# Redesigning a minibinder against Mesoplasma florum IF-3

The target is translation initiation factor IF-3 from Mesoplasma florum, and the binder is a helical protein of 94 residues. All structures and binding outcomes here come from computation rather than measurement.

Target sequence: MDQRRNNSKPIKNQDPINAFIRAREVLIIGDNGEKLGPLKRNEAIQLAEEKGLDLMQVGQQPDGLAICKILDYGKFRYQQQKKNKEAKKNQVKVENKEIRLTVNIGQHDLVTKAKKAREFLEAGDRVKISLKFKGREIAYMDLGKETLDRFYKEIEDIAKIEKEAKLTSRFLDMYVVPKK

Starting design: SNENLLELFEVLVEEYGVEDLAEYIANPSEEFLKEAVEIAREKGYSEEKVAKQESDLKDVLKMTRIYFNSPLEKRRELERKLQVVFDILDKLSQ

Folding the sequences together gives this model.
């Protein structure tokens, strides 16, 4: 089952806060490394509320336990934006983007998606090109590879293959990076 | 009213997973909205149902945009209005 559809979407926010946190239990870490928990998510949210602050997820353990901090989210966001602006000014940053295809994508739609991939590659980003097989389409692996080859031909002047197409579950994924 | 949003979220969780859906709702985009409507149509909902689902989703996305760009006091107020969204996400996380 396809868990995700992503047609050239921007990089997702990695810092859920409060009720947007999906973990049932959290571990709260303080600035000095002190730990509180595990707590149920809603208990941790109430603790943050009592302090006039937010609960923000900063990590997750393999078992699904969310690692969180209690802080002022508005202040954190402002400080992160300031740091990111300075880092971007001083160094090249590579981002990861995803473009999804279907086996039967028409040429017009394929070119449209290739144009988007070109924009990402011109910005210096790494692009995952993911082809999902629906239903019995998985029996048509050669057609899927052919579709990826058609896509790659549209960007091969500015892209090189980082990872060759590989099937995992119902996804045939290829990774490309800018030439240089 | 809540039923239309729940039905939409069920198909979106199937497509994205609950964690990714929550993130897309938290970071609204026109592309996500268009894709969500397309997914609802692909599942065979009537155009009337899809239109209601789209309207409900638009309202949610408007609230989340305000939420993440508001000071804490306003965020607490908006959490009450978003409670149906959080309840649905919690239900679908199980």
């Amino acid at each position: 089952m396809d868990q995700r559809r992503n047609n050239s979407k921007p990089i997702k926010n990695q810092d859920p806060i409060n009720a947007f946190i999906r973990a049932r239990e959290v571990l709260i870490i303080g600035d000095n490394g002190e730990k509180l928990g595990p707590l149920k998510r809603n208990e941790a949210i109430q603790l943050a509320e009592e302090k006039g602050l937010d609960l923000m997820q900063v990590g997750q353990q393999p078992d699904g336990l969310a690692i969180c901090k209690i802080l002022d989210y508005g202040k954190f966001r402002y400080q992160q934006q300031k740091k990111n602006k300075e880092a971007k000014k001083n160094q090249v940053k590579v981002e990861n983007k995803e473009i999804r295809l279907t086996v039967n994508i028409g040429q017009h739609d394929l070119v449209t998606k290739a144009k988007k991939a070109r924009e990402f590659l011109e910005a210096g980003d790494r692009v995952k090109i993911s082809l999902k097989f629906k239903g019995r389409e998985i029996a048509y692996m050669d057609l899927g590879k052919e579709t990826l080859d058609r896509f790659y031909k549209e960007i091969e002047d500015i892209a090189k293959i980082e990872k060759e197409a590989k099937l995992t579950s119902r996804f045939l994924d290829m990774y490309v990076v800018p030439k240089k | 009213s809540n039923e239309n949003l729940l039905e939409l979220f069920e198909v979106l969780v199937e497509e994205y997973g609950v964690e990714d859906l929550a993130e897309y709702i938290a970071n609204p985009s026109e592309e996500f909205l268009k894709e969500a409507v397309e997914i609802a149509r692909e599942k065979g909902y009537s155009e009337e149902k899809v239109a209601k689902q789209e309207s409900d989703l638009k309202d949610v996305l408007k609230m989340t945009r305000i939420y993440f760009n508001s000071p804490l006091e306003k965020r607490r107020e908006l959490e009450r209005k978003l409670q149906v969204v959080f309840d649905i996400l919690d239900k679908l996380s199980q």

The binder sits against a target loop running from Ile11 to Arg24. Its Ala26, Thr64, Tyr67, Phe68 and Phe86 gather around the target's Phe20, while Glu19, Ala22, Leu89, Asp90 and Ser93 surround the target's Arg22. From helix 5, Arg75 and Arg76 form salt bridges with target Asp54. Each design below is built on the running best, initially this one.

## 1. Glu15→His/Phe68→Asp

Glu15, in helix 1, only grazes target Gln3 and Arg4. Phe68, in helix 4, lies against target Ile17, Phe20 and Tyr73, and its backbone hydrogen-bonds to Arg77. Should these replacements be made, recognition of the target is predicted to deteriorate, so neither is kept.

Asp68 retains only the Tyr73 contact, and the binder shifts. A short, charged side chain probably suits this hydrophobic patch poorly, though His15 may share the blame.

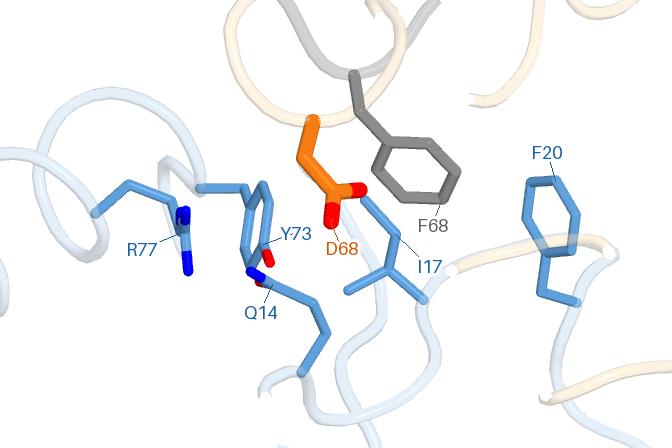
Phe68→Asp, with the old side chain in gray, the new one in orange, and target Gln14, Ile17, Phe20, Tyr73 and Arg77 in blue. Only one of the repeated predictions is pictured each time, with dashes for its possible hydrogen bonds; the text follows the consensus of the predictions, so the two can differ.

## 2. Glu79→Val/Asp90→Ser

Both positions are in helix 5, where Glu79 brushes target Asn18 and Asp90 forms salt bridges with target Arg22 and Arg41. The predicted affinity of this variant, set against the running best, comes out far behind, and it is dropped.

No reliable binding arrangement emerges. Serine cannot offset the arginines' charge, which is a plausible cause, although Val79 arrives with it.

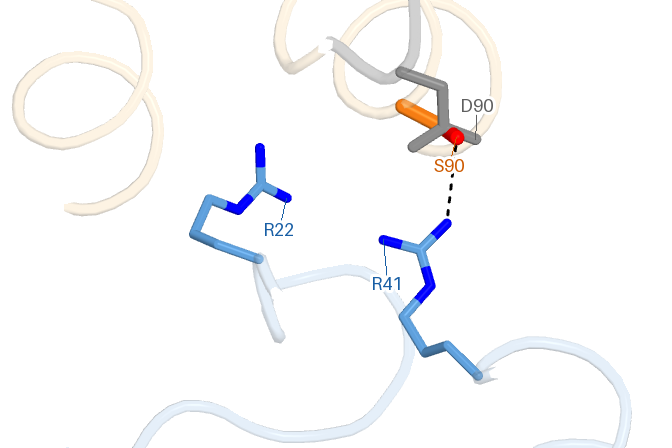
Asp90→Ser beside target Arg22 and Arg41.

## 3. Glu35→Lys

Glu35, in helix 3, rests against target Arg5. Carrying Glu35→Lys, the modelled complex appears about as stable as the running best, which stays in place.

Lys35 just reaches target Asn7, and binder Ala26 gains a backbone hydrogen bond to target Gln14. With a charge reversal tolerated, the Arg5 contact seems to matter little.

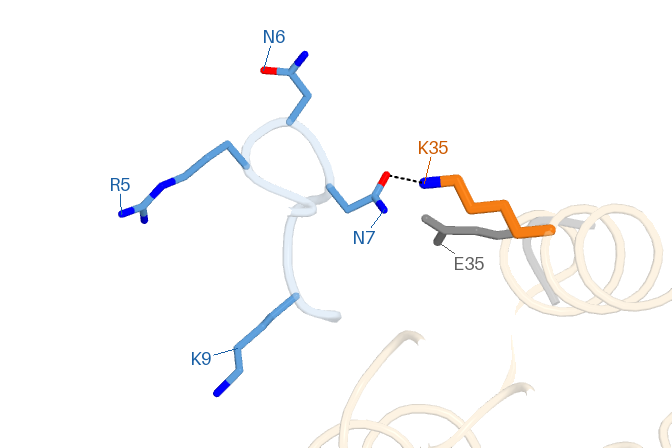
Glu35→Lys near target Arg5, Asn6, Asn7 and Lys9.

## 4. Glu35→Thr

The same glutamate, next to target Arg5, now becomes a small neutral residue. Should Glu35→Thr be made, recognition is expected to continue essentially unaltered, and glutamate stays.

Thr35 has no lasting contact with the target, which again suggests a dispensable position.

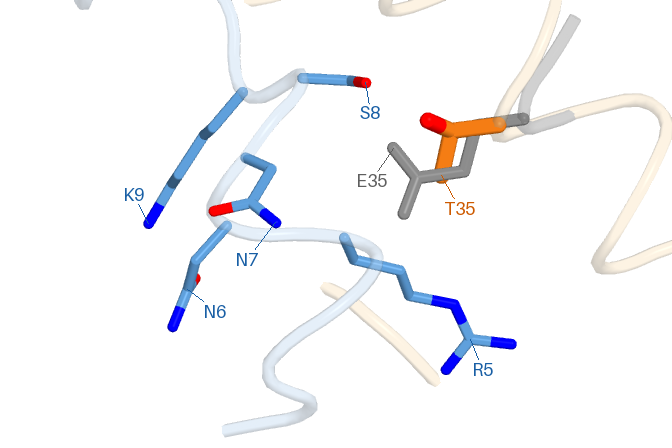
Glu35→Thr with the target stretch from Arg5 to Lys9.

## 5. Arg76→His

Arg76, in helix 5, touches target Glu49, hydrogen-bonds to the backbone of Leu53 and pairs with Asp54. The computed affinity of the Arg76→His variant comes out behind the running best, so arginine remains.

His76 keeps only the Glu49 contact, while binder Leu72 picks up target Leu53. Histidine is shorter and mostly uncharged, so the lost polar bonds probably explain the decline.

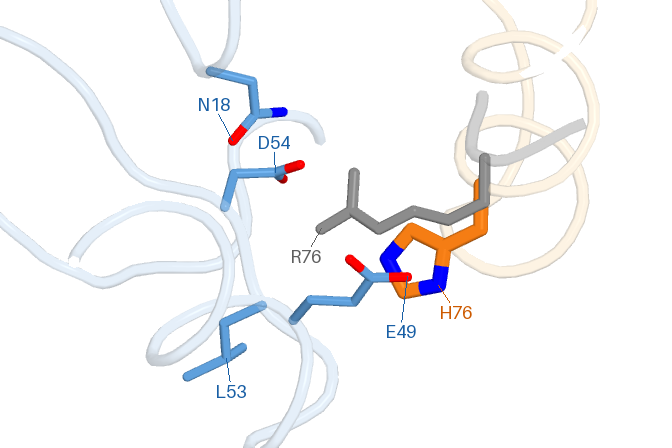
Arg76→His among target Asn18, Glu49, Leu53 and Asp54.

## 6. Leu89→Met

Leu89, in helix 5, lies along target Arg22 and hydrogen-bonds to it through the binder backbone. Carrying Leu89→Met, the predicted complex appears about as stable as the running best, and leucine is retained.

Met89 still leans on Arg22, without the hydrogen bond. Another nonpolar side chain apparently covers the arginine well enough.

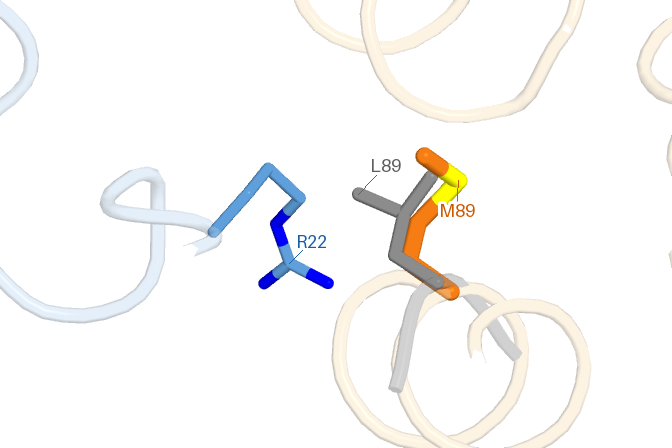
Leu89→Met next to target Arg22.

## 7. Ala22→Asp/Tyr67→Val

The binder's Ala22, in helix 2, touches the target's Arg22. Tyr67, in helix 4, covers target Ile17 and Phe20 and hydrogen-bonds to Asn18. Should both replacements be made, recognition is predicted to deteriorate sharply, and they are discarded.

The binder can no longer be placed with confidence. Valine lacks tyrosine's reach and hydroxyl, and aspartate may be crowded despite its complementary charge. Either could be responsible.

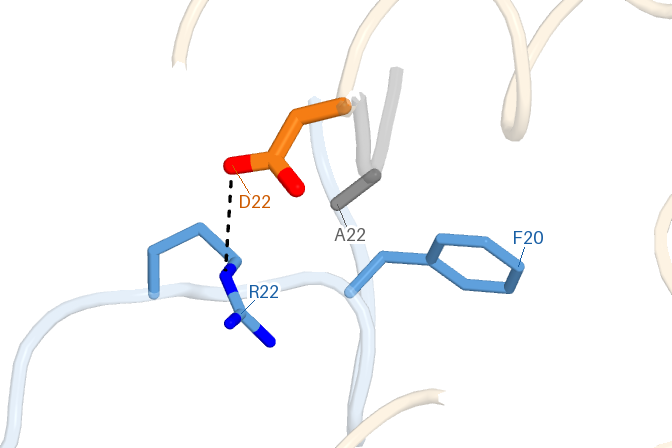
Ala22→Asp with target Phe20 and Arg22.

## 8. Glu23→Met/Ala26→Ile

In helix 2, Glu23 contacts target Lys12 and Ala26 contacts target Phe20. The predicted affinity of this variant comes out ahead, and it becomes the running best.

Met23 and Ile26 both reach target Pro16, and Ile26 keeps the Phe20 contact. Binder Asn27 gains a hydrogen bond to the backbone of target Gln14, while binder Asn69 loses its bond to target Arg77. Fuller hydrophobic coverage of the loop likely helps, with the credit going to the pair.

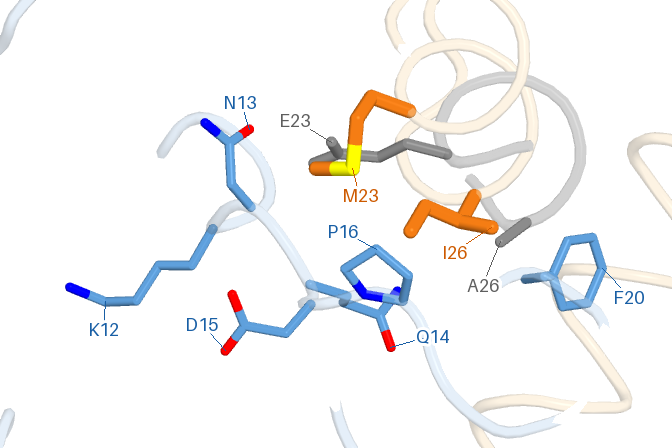
Glu23→Met/Ala26→Ile along target Lys12 to Pro16 and Phe20.

## 9. Glu15→Tyr/Leu89→Asp

Glu15 now has no persistent target contact, whereas Leu89 still lies against target Arg22, with its backbone hydrogen bond. Carrying these replacements, the modelled complex appears far less stable than the running best, and neither goes forward.

The arrangement is too uncertain to assign contacts. Since methionine is tolerated at 89, losing nonpolar bulk there is a reasonable suspect, but Tyr15 cannot be excluded.

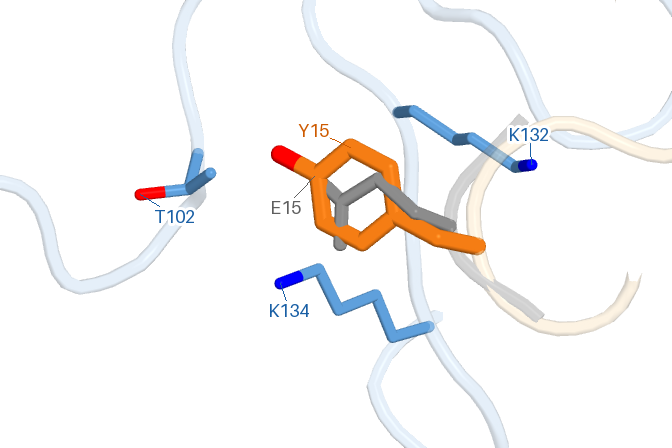
Glu15→Tyr, with the variant superimposed on the earlier design's pose, near target Thr102, Lys132 and Lys134.

## 10. Tyr16→Ile/Glu30→Ala

Tyr16, in helix 1, skims target Lys132, and the binder's loop residue Glu30 has no regular partner on the target. Should both be replaced, recognition is expected to continue much as before, so the running best stands.

Neither new residue engages the target, consistent with both being peripheral.

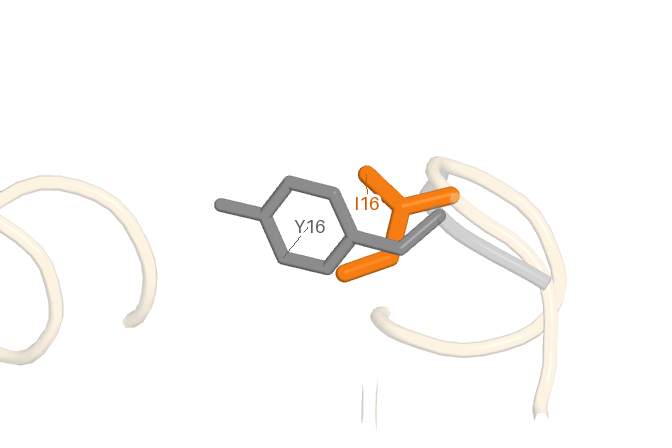
Tyr16→Ile, with the old binder superimposed on the new pose and no target residue near enough to draw.

## 11. Tyr16→Glu

Here an acid replaces the tyrosine that glances off target Lys132. The computed affinity of the Tyr16→Glu variant comes out roughly even with the running best, and it is not adopted.

Glu16 forms no stable contact. A lysine in the neighbourhood does not guarantee a salt bridge.

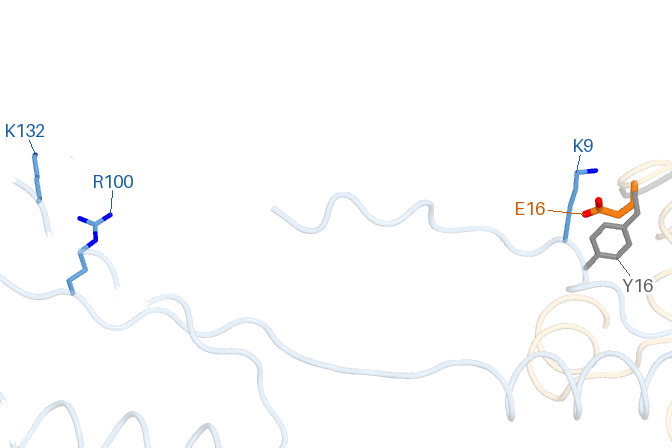
Tyr16→Glu with target Lys9, Arg100 and Lys132.

## 12. Phe68→Tyr

In the running best, Phe68 nestles among target Gln14, Ile17, Phe20 and Tyr73. Carrying Phe68→Tyr, the predicted complex appears more stable, and this becomes the running best.

Tyr68 preserves those contacts and adds hydrogen bonds to the backbone of target Asp15 and Ile17. Its own backbone and binder Asn69 also bond to target Arg77 again. The ring probably supplies the packing that aspartate lacks, while the hydroxyl fastens it to the loop.

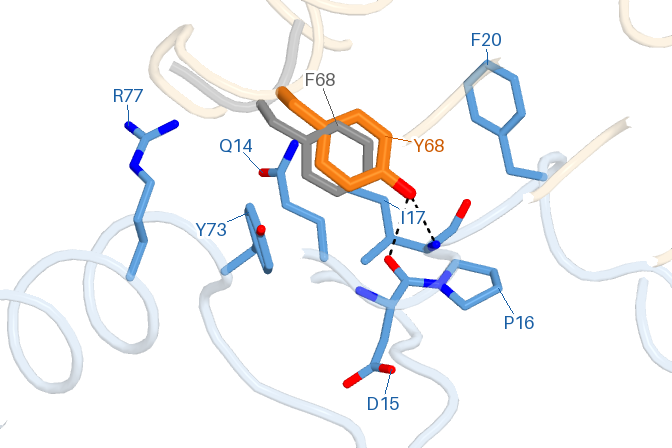
Phe68→Tyr amid target Gln14 to Ile17, Phe20, Tyr73 and Arg77.

## 13. Ser93→Asp

Ser93, at the end of helix 5, hydrogen-bonds to target Arg22. Should Ser93→Asp be made, predicted recognition will be about the same, and serine stays.

Asp93 forms a salt bridge with Arg22, but hydrogen bonds disappear between binder Glu19 and target Gln60, and from binder Tyr68 and Asn69 to target Arg77. These changes may cancel, or an arginine already paired with Asp90 may gain little from another acid.

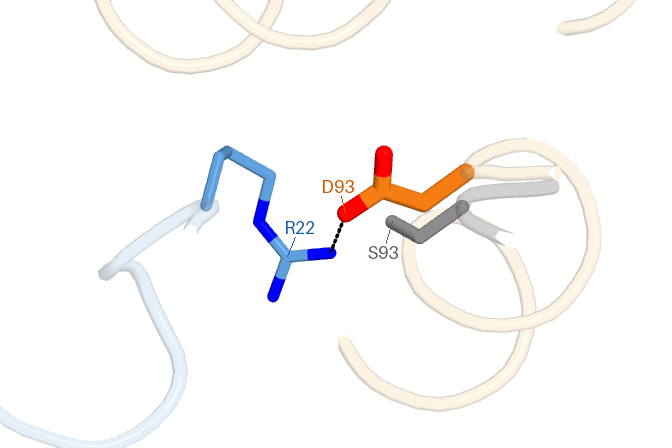
Ser93→Asp beside target Arg22.

## 14. Tyr24→Leu/Leu72→Val

Tyr24, in helix 2, touches target Pro10, and Leu72, in helix 5, touches target Gly52. Set against the running best, this variant's predicted affinity comes out ahead, and both replacements are carried forward.

Leu24 makes no sustained target contact. Val72 settles against target Leu53 and Asp54, and binder Arg75 now reaches target Ile17. Binder Asn27 leaves target Lys12, and the hydrogen bonds to target Arg77 go. The smaller valine may seat helix 5 more snugly, though an indirect effect of Leu24 is also possible.

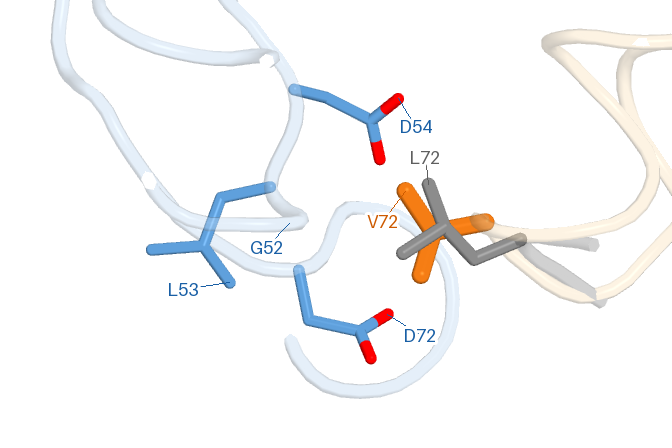
The binder's Leu72→Val with the target's Gly52, Leu53, Asp54 and Asp72.

## 15. Ile39→Lys/Tyr68→His

Ile39, in helix 3, has no consistent target contact. Tyr68 sits among target Gln14, Ile17, Phe20 and Tyr73, bonded to the loop backbone. Carrying both replacements, the modelled complex appears much less stable than the running best, which is retained.

Lys39 grazes target Asn7. His68 contacts target Tyr73 and Arg77 but lets go of the loop, where binder Ile26, Asn27 and Arg75 also lose contacts. The resemblance to Asp68 suggests that a smaller, more polar residue cannot hold this patch, although Lys39 may contribute.

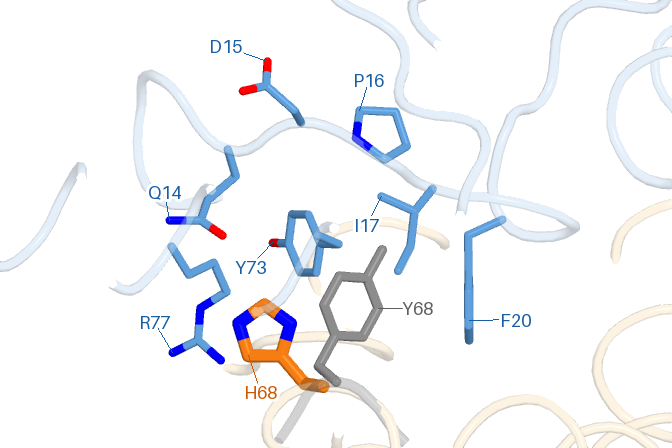
Tyr68→His amid target Gln14 to Ile17, Phe20, Tyr73 and Arg77.

## 16. Ser93→Gln/Gln94→Phe

Ser93 hydrogen-bonds to target Arg22, and the binder's terminal Gln94 lightly touches target Arg24. Should these replacements be made, recognition is predicted to remain much the same, and they are left out.

Gln93 bonds to both the backbone and side chain of Arg22, and Phe94 lies on target Ala23 and Arg24. The contacts do not explain why this brings no gain.

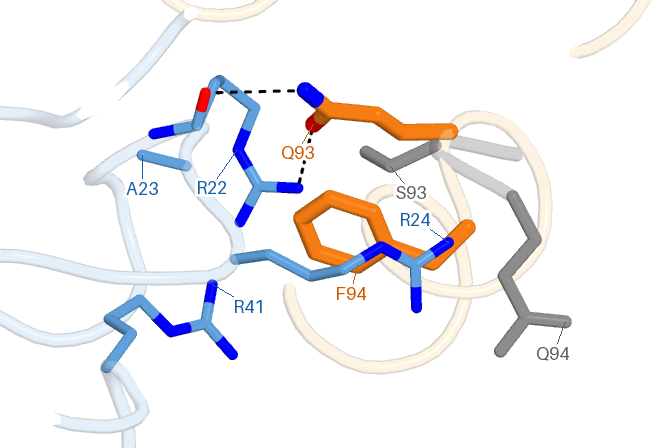
Ser93→Gln/Gln94→Phe near target Arg22, Ala23, Arg24 and Arg41.

## What this target wants from a binder

The best overall is design 14, which carries Glu23→Met/Tyr24→Leu/Ala26→Ile/Phe68→Tyr/Leu72→Val. It is predicted to bind far better than the starting design, and its interface is modelled with confidence.

Final design: SNENLLELFEVLVEEYGVEDLAMLIINPSEEFLKEAVEIAREKGYSEEKVAKQESDLKDVLKMTRIYYNSPVEKRRELERKLQVVFDILDKLSQ

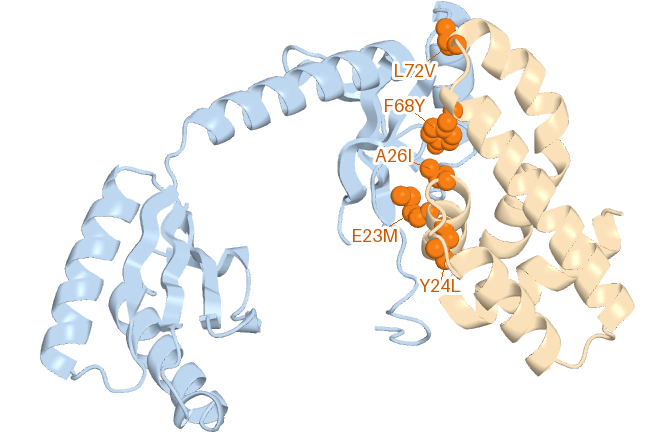
The whole final complex, with the target in pale blue, the binder in pale orange and the side chains that differ from the start as orange spheres.

The predictions favor a hydrophobic surface fitted around target Pro16, Ile17 and Phe20, supplied here by Met23, Ile26, Thr64, Tyr67, Tyr68, Leu82 and Phe86. They also favor hydrogen bonds to that loop's backbone, as from Asn27 and Tyr68. Tyrosine at 68 does both jobs and is the only replacement to improve predicted binding when tried alone.

Around target Arg22, the favored binder has a small Ala22, leucine or methionine at 89, and an acidic Asp90 that also reaches target Arg41. Near target Asp54, it has a compact Val72 and a positive Arg75. Arginine also beats histidine at 76 in the starting design, although it is not among the final design's main contacts.

The predictions argue against smaller polar residues at 68, and against shrinking Tyr67, putting an acid at 22 or 89, or removing the acid at 90, though each of these warnings rests on paired replacements. The changes tried at binder positions 16, 30, 35, 93 and 94 make little predicted difference, even when they add contacts.